# Designing a minibinder against ZapA

The target is the bacterial cell division protein ZapA: MPQEKPVTVEIFKQTYQLGTSEGRDAEYVRRAAAYLDEKMNEAAAAVGNRAPLDIAILAALNIAEEVLAARQQKERMLDQADAQIDSFTQLLTDPDDKDDAEEDPPAGTRRF

The starting binder is: SKKKKKLSKKEVEEAMDFLLKLILAQVEKVMKANGGGGGAAEEEMKEVKEEITKKHEKAKDKVLKRYED

Co-folded model of the target and the binder:
Amino acid sequence: MPQEKPVTVEIFKQTYQLGTSEGRDAEYVRRAAAYLDEKMNEAAAAVGNRAPLDIAILAALNIAEEVLAARQQKERMLDQADAQIDSFTQLLTDPDDKDDAEEDPPAGTRRF
Amino acid sequence: SKKKKKLSKKEVEEAMDFLLKLILAQVEKVMKANGGGGGAAEEEMKEVKEEITKKHEKAKDKVLKRYED
Repeated sequence: MPQEKPVTVEIFKQTYQLGTSEGRDAEYVRRAAAYLDEKMNEAAAAVGNRAPLDIAILAALNIAEEVLAARQQKERMLDQADAQIDSFTQLLTDPDDKDDAEEDPPAGTRRF
Repeated sequence: SKKKKKLSKKEVEEAMDFLLKLILAQVEKVMKANGGGGGAAEEEMKEVKEEITKKHEKAKDKVLKRYED
């Protein structure tokens, strides 16, 4: 039977075999493993001689913070776009404003 | 006193199209500065751009419909 070939990666001096899936091929998996390796090395440098599990937890927390920040940024950009679109369209389609009312003398009672 | 005037339908359409371009350029600039060029970051940027474009298209249609009569 044909089988999916796992991807062999090295993370924090240990070798792992990771699965792939549609949209997450070997190159994607290797890139993710390299990123985790980088974060673990950063954590190890920051805290010194600690158990590998502790270093992995610190790296995971750093990554979790990055994910949460990225999600928040995405929400802010979508909210900003919504606000810009809404504000701009209101200026273009809502004739009830102060500036136009002041310049529009033929409307009746203001200039007589 | 007042410097604002009512725009034509064509001017409104052009203004809306320009607004979309500005918003998408800003999204691309911010997301590239934060995420680099990884596959996951590129896919997320594409999704954000598509959602903004859909929202803008609906708003543009509503605006232009009021200018038809």

Every structure and binding outcome here comes from prediction, and none has been measured.

## The middle of the interface

The first variant puts methionine in place of the binder's Leu19 and phenylalanine in place of Ile52. It ranks far worse than the starting design, our template. Leu19 rests against target Ile85 and Phe88, and Ile52 against target Leu78 and Ala81, but the variant cannot be placed reliably. Either replacement could upset this hydrophobic packing.

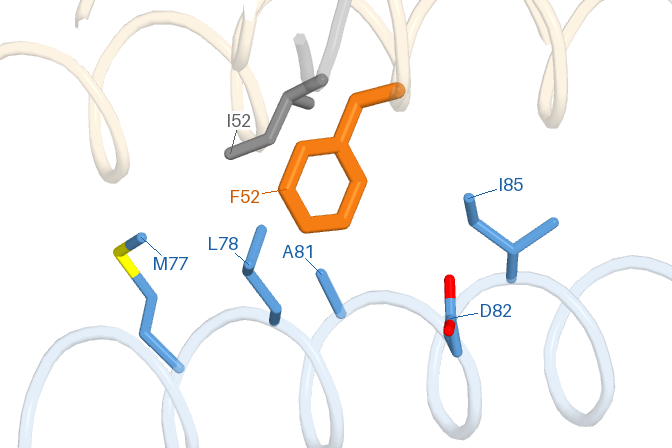
Phenylalanine in place of Ile52 near target Leu78 and Ala81, with the old side chain gray, the new one orange and target residues blue. Dashes in these pictures mark polar contacts in a single prediction; the text counts only contacts that most of the models share.

With histidine in place of Lys2 and asparagine in place of Ile52, the ranking is about the same. Position 2 has no lasting target contact either way. Asn52 keeps target Ala81 but loses Leu78, and binder Ile23 loses target Gln84, so a large hydrophobic side chain seems dispensable at 52.

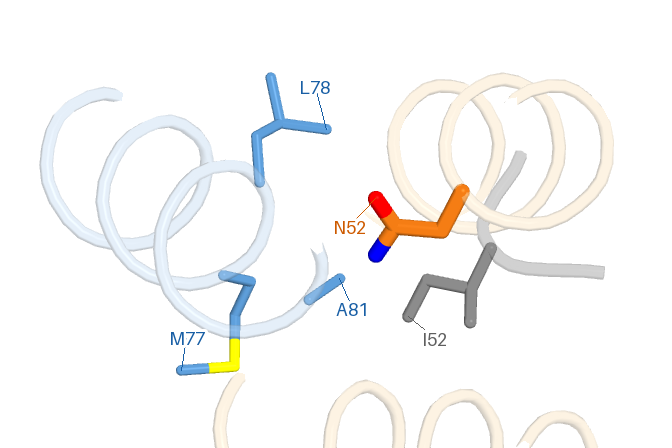
Asparagine in place of Ile52, with target Met77, Leu78 and Ala81.

Methionine in place of Leu19, now with leucine in place of Ala59, comes out far behind in the prediction. Ala59 only grazes target Ile85 and Thr89, and the variant has no dependable binding mode. Suspicion falls on Met19, shared with the first variant, although Leu59 might also crowd the interface.

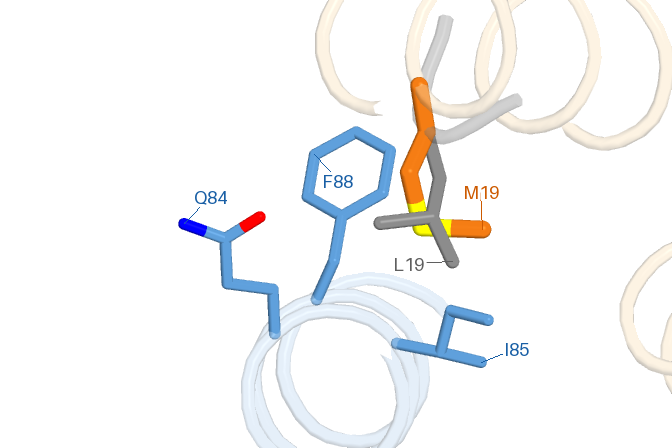
Methionine in place of Leu19, with target Gln84, Ile85 and Phe88.

Glutamate in place of Val48 and methionine in place of Glu51 are predicted to destabilize the complex greatly. The template residues lie against target Lys74 and Leu78, respectively, while the variant's position is uncertain. Burying a charge at 48 could be costly, but the two effects cannot be separated.

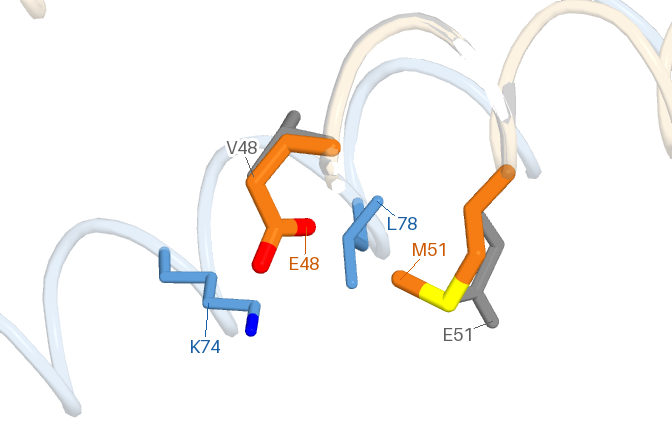
Glutamate in place of Val48 and methionine in place of Glu51, overlaid on the template's pose by target Lys74 and Leu78.

## The ends of the binder's third helix

The next variant has serine in place of Lys3, proline in place of Ala40 and tyrosine in place of Arg66. Predicted affinity increases, and this becomes the template. Position 3 stays out of contact, and Tyr66 meets target Thr93 as arginine did. Pro40 makes new contacts with target Tyr35 and Val67, and proline generally suits the start of a helix.

Elsewhere, binder Glu44 gains target Ala70, and both Glu44 and Glu51 form salt bridges to target Lys74. Binder Met31 loses target Met77, and Asn34 its hydrogen bond to target Gln73. Proline is a plausible contributor, but the gain belongs to the set.

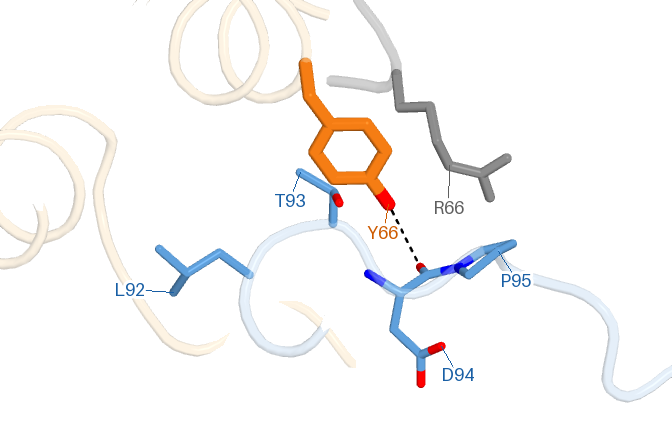
Tyrosine in place of Arg66, with target Leu92, Thr93, Asp94 and Pro95.

Alanine in place of Val12, tyrosine in place of Gly38 and glycine in place of Ala41 leave the ranking essentially unchanged. Tyr38 reaches from the loop to target Glu66 and Ala70. However, Ala12 only brushes target Leu92, Gly41 loses a faint touch on target Ala70, and binder Pro40 and Glu44 lose their new packing. Gains and losses may cancel.

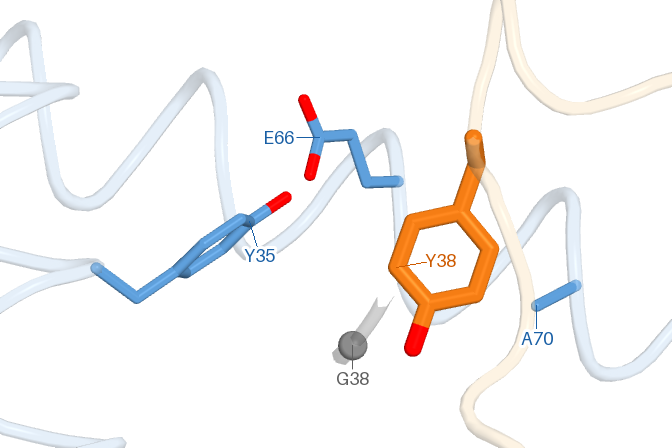
Tyrosine in place of Gly38 near target Tyr35, Glu66 and Ala70, with the old binder overlaid on the new pose.

Histidine in place of Asn34 with tryptophan in place of Glu44 is computed to be neutral. Position 34 still skims target Gln73. Trp44 covers target Ala70 and Lys74, but the salt bridges from 44 and 51 disappear, as does binder Val12's contact with target Leu92. Nonpolar surface at 44 may make up for the lost charge pairing.

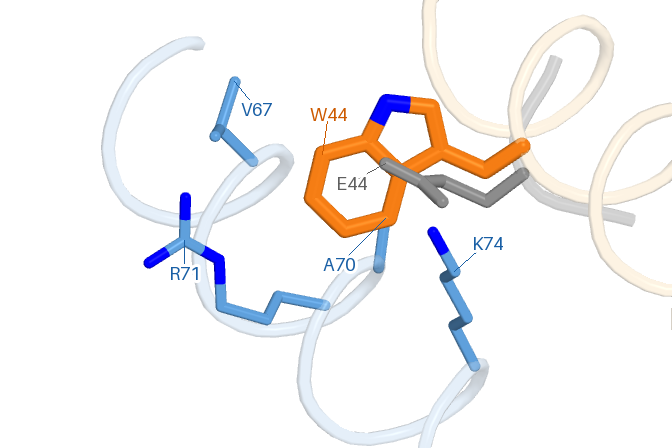
Tryptophan in place of Glu44, with target Val67, Ala70, Arg71 and Lys74.

## Around target Lys74, and the binder's N-terminus

A variant with methionine in place of Ala15 and aspartate in place of Glu51 ranks level with the template. Met15 retains target Phe88. The shorter Asp51 hardly reaches target Lys74 or Leu78, which suggests that the salt bridge from this position is not essential.

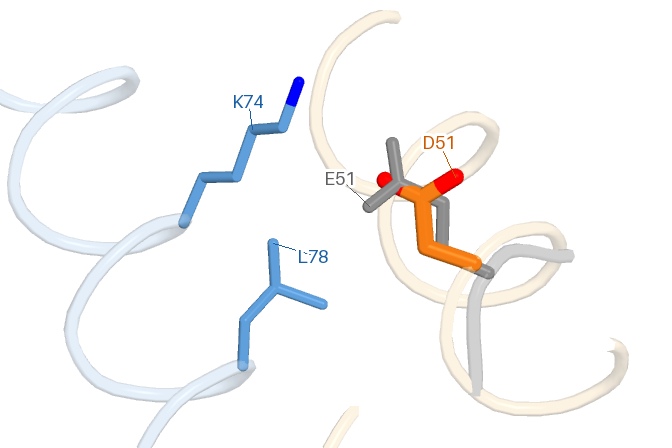
Aspartate in place of Glu51, with target Lys74 and Leu78.

Lysine in place of Glu51 and methionine in place of Ile52 make predicted affinity decrease sharply. Glu51 pairs with target Lys74 and Ile52 touches target Ala81, whereas the variant finds no convincing position. Lys51 may repel the target's lysine, though the longer Met52 could also fit poorly.

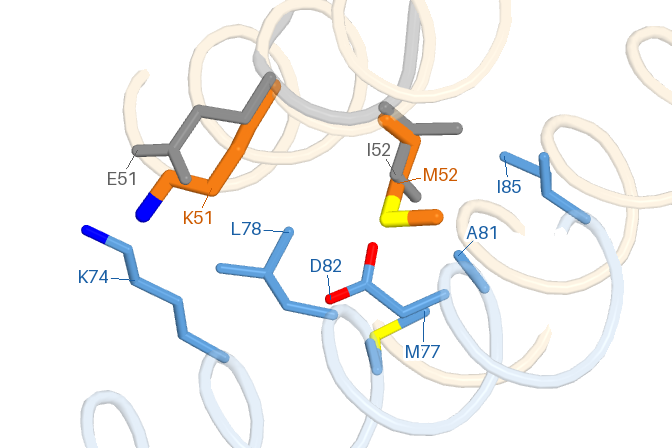
Lysine in place of Glu51 and methionine in place of Ile52, overlaid on the template's pose near target Lys74, Leu78 and Ala81.

With serine in place of Lys2 and glutamate in place of Gly36, the prediction hardly moves. Neither position engages the target steadily, before or after. Binder Val48 gains target Met77 while Val12 loses target Leu92.

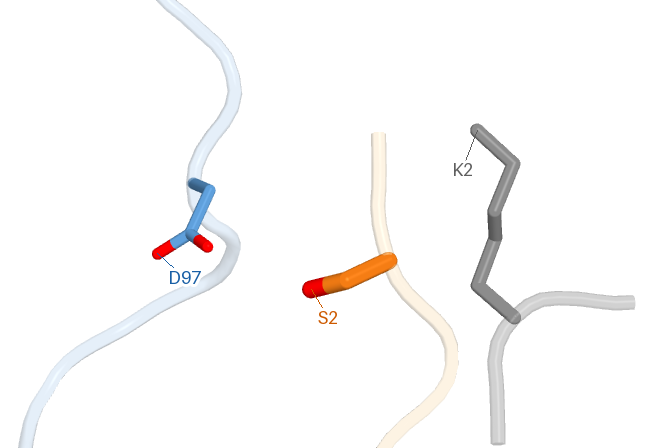
Serine in place of Lys2 near target Asp97, with the old binder overlaid on the new pose.

Aspartate in place of Lys4 and glycine in place of Glu11 make no real difference to the ranking. Both sites remain outside the interface, which probably explains the tolerance. Binder Val48 again picks up target Met77.

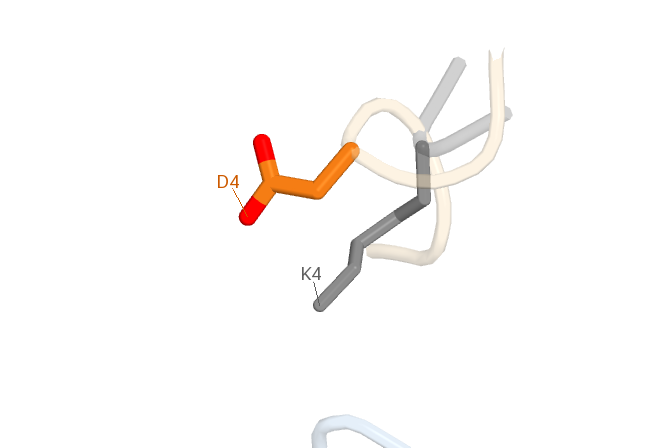
Aspartate in place of Lys4, with the old binder overlaid on the new pose and no target residue close enough to draw.

Next come glycine in place of Leu7 and tyrosine in place of Glu51, and predicted affinity holds steady. Gly7 gives up a marginal contact with target Leu92, which binder Lys6 now meets. Tyr51 keeps target Leu78 and trades the salt bridge for a hydrogen bond to target Asp82. Binder Lys55 adds target Ile85 and a salt bridge to target Asp86. Extra contacts need not improve a design.

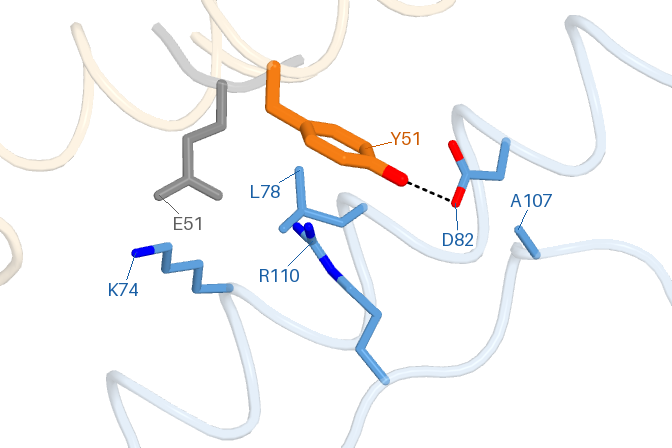
Tyrosine in place of Glu51, with target Lys74, Leu78 and Asp82.

## The patches at target Phe88 and Ala70

Leucine in place of Val12 and aspartate in place of Ala15 are computed to be unfavorable. They still touch target Leu92 and Phe88, respectively, so lost contacts do not explain it. Since position 15 accepted methionine, a likely cost is holding a poorly hydrated carboxylate against an aromatic ring, although Leu12 may contribute.

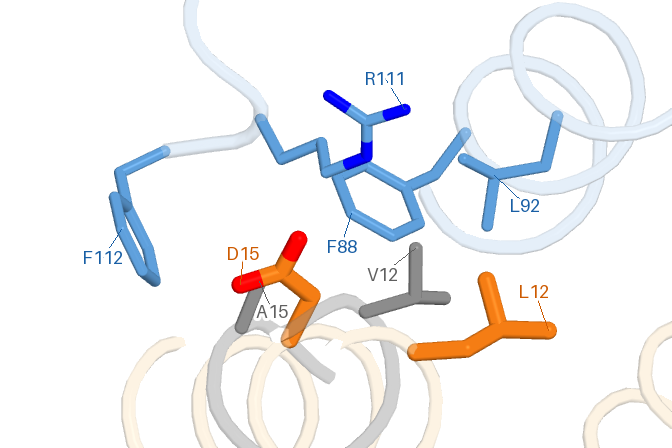
Aspartate in place of Ala15 and leucine in place of Val12, with target Phe88 and Leu92.

Methionine in place of both Ala41 and Glu44 is predicted to stabilize the complex, and the pair is carried forward. Where alanine only grazed target Ala70, Met41 lies against it and target Gln73. Met44 forfeits the salt bridge but spans target Ala70, Arg71 and Lys74, and binder Met45 also reaches that lysine. Lysine and arginine have long hydrocarbon stems, which flexible methionines may cover well.

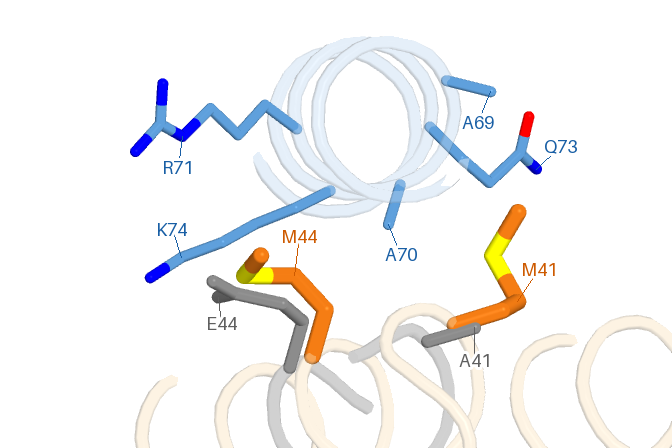
Methionine in place of Ala41 and Glu44, with target Ala70, Arg71, Gln73 and Lys74.

With alanine in place of Pro40 and leucine in place of Tyr66, the design ranks worse. Pro40 nestles against target Tyr35, Glu66 and Val67, while alanine keeps only a trace of Val67. Leu66 retains target Thr93 but cannot make tyrosine's hydrogen bond to the backbone of target Asp94. Binder Met41 and Met44 lose some packing, and Glu43 loses a salt bridge to target Arg31. Either end of the helix could be responsible.

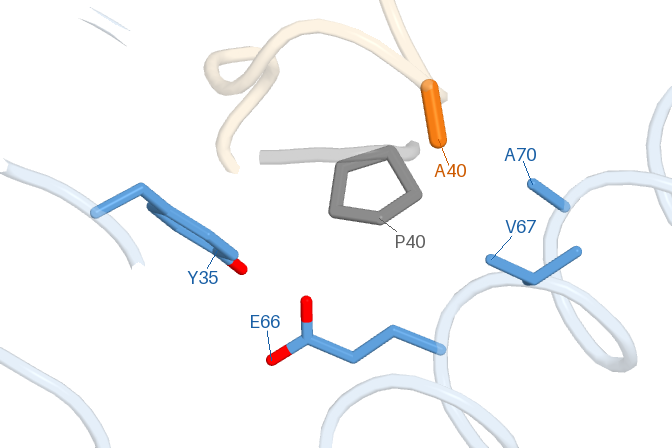
Alanine in place of Pro40, with target Tyr35, Glu66, Val67 and Ala70.

## The binder's second helix and its neighbors

Methionine in place of Leu22 and leucine in place of Ile23 come out ahead in the prediction, giving a new template. Position 22 stays off the target, and Leu23 meets the same target residues as isoleucine: Ala81, Gln84 and Ile85. Binder Met45 gains target Met77. The contacts explain little, though leucine's greater preference for helices might help.

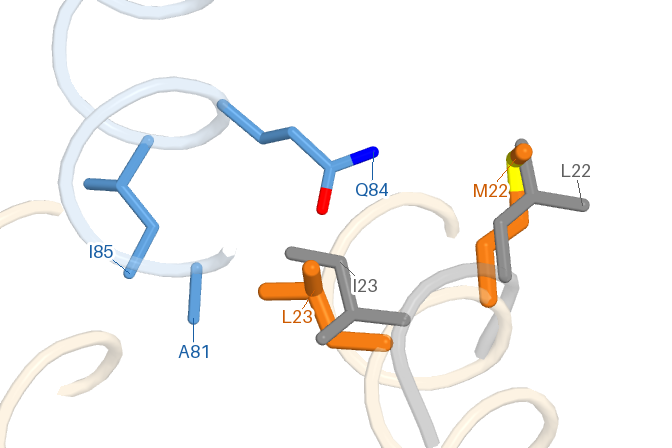
Leucine in place of Ile23 and methionine in place of Leu22, with target Ala81, Gln84 and Ile85.

Isoleucine in place of Leu19 with tryptophan in place of Val48 ranks far worse. The binder shifts. Ile19 keeps target Phe88 but loses Ile85, and Trp48 trades target Leu78 for Gln73 and Met77 while keeping Lys74. Binder Ala15 and Met16 both lose target Phe88, and new contacts from Ser1 and Ile52 evidently do not compensate. The bulky ring or the altered branching at 19 may dislodge the helices.

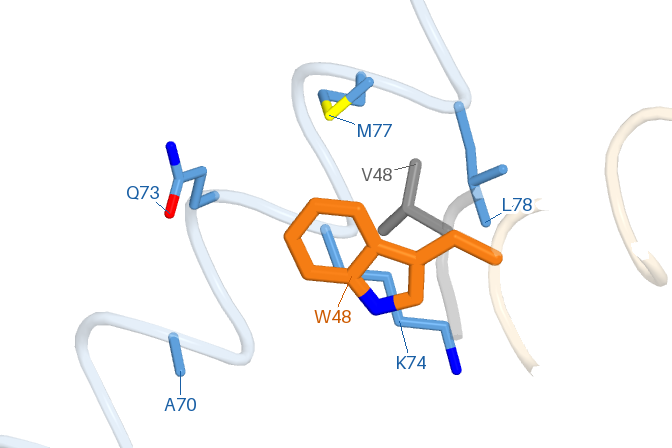
Tryptophan in place of Val48, with target Gln73, Lys74, Met77 and Leu78.

Asparagine in place of Lys2 and isoleucine in place of Met31 are computed to have little effect, and the template stays. Neither site holds a target contact before or after, although binder Met45 loses target Met77.

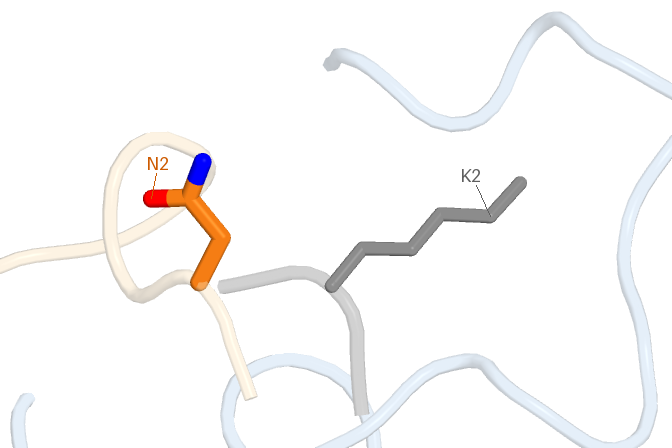
Asparagine in place of Lys2, with the old binder overlaid on the new pose and no target residue near enough to show.

## The interface as a whole

The best design carries Ser3, Met22, Leu23, Pro40, Met41, Met44 and Tyr66. It ranks far better than the start and has a confidently predicted interface.

Its sequence is: SKSKKKLSKKEVEEAMDFLLKMLLAQVEKVMKANGGGGGPMEEMMKEVKEEITKKHEKAKDKVLKYYED

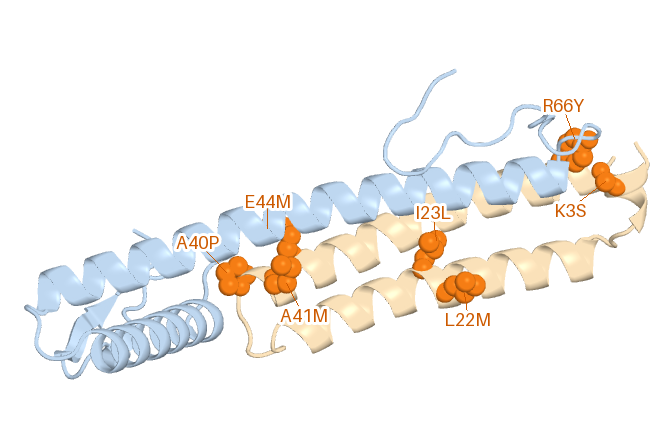
The final complex, with the target pale blue, the binder pale orange and side chains that differ from the start as orange spheres.

The predictions favor nonpolar coverage along the target helix from Ala70 to Thr93. On the binder's second helix, that means uncharged residues at 15 and 16 against target Phe88, leucines at 19 and 23 around target Ile85, and valines at 27 and 30 against target Met77. On the third, they favor proline at 40 by target Tyr35, methionines at 41 and 44 around target Ala70, and compact valine at 48. Tyr66 hydrogen-bonds to the target backbone, in the final model at Thr93. Salt bridges from binder Glu47 and Glu51 to target Lys74, and from Lys55 to target Asp82, complete the interface, though the one from 51 appears expendable.

The binder's N-terminus tolerates much change. The predictions argue against replacing Leu19 or Val48, and against aspartate at 15, lysine at 51, or phenylalanine or methionine at 52, with the caution that each was tested only alongside another replacement.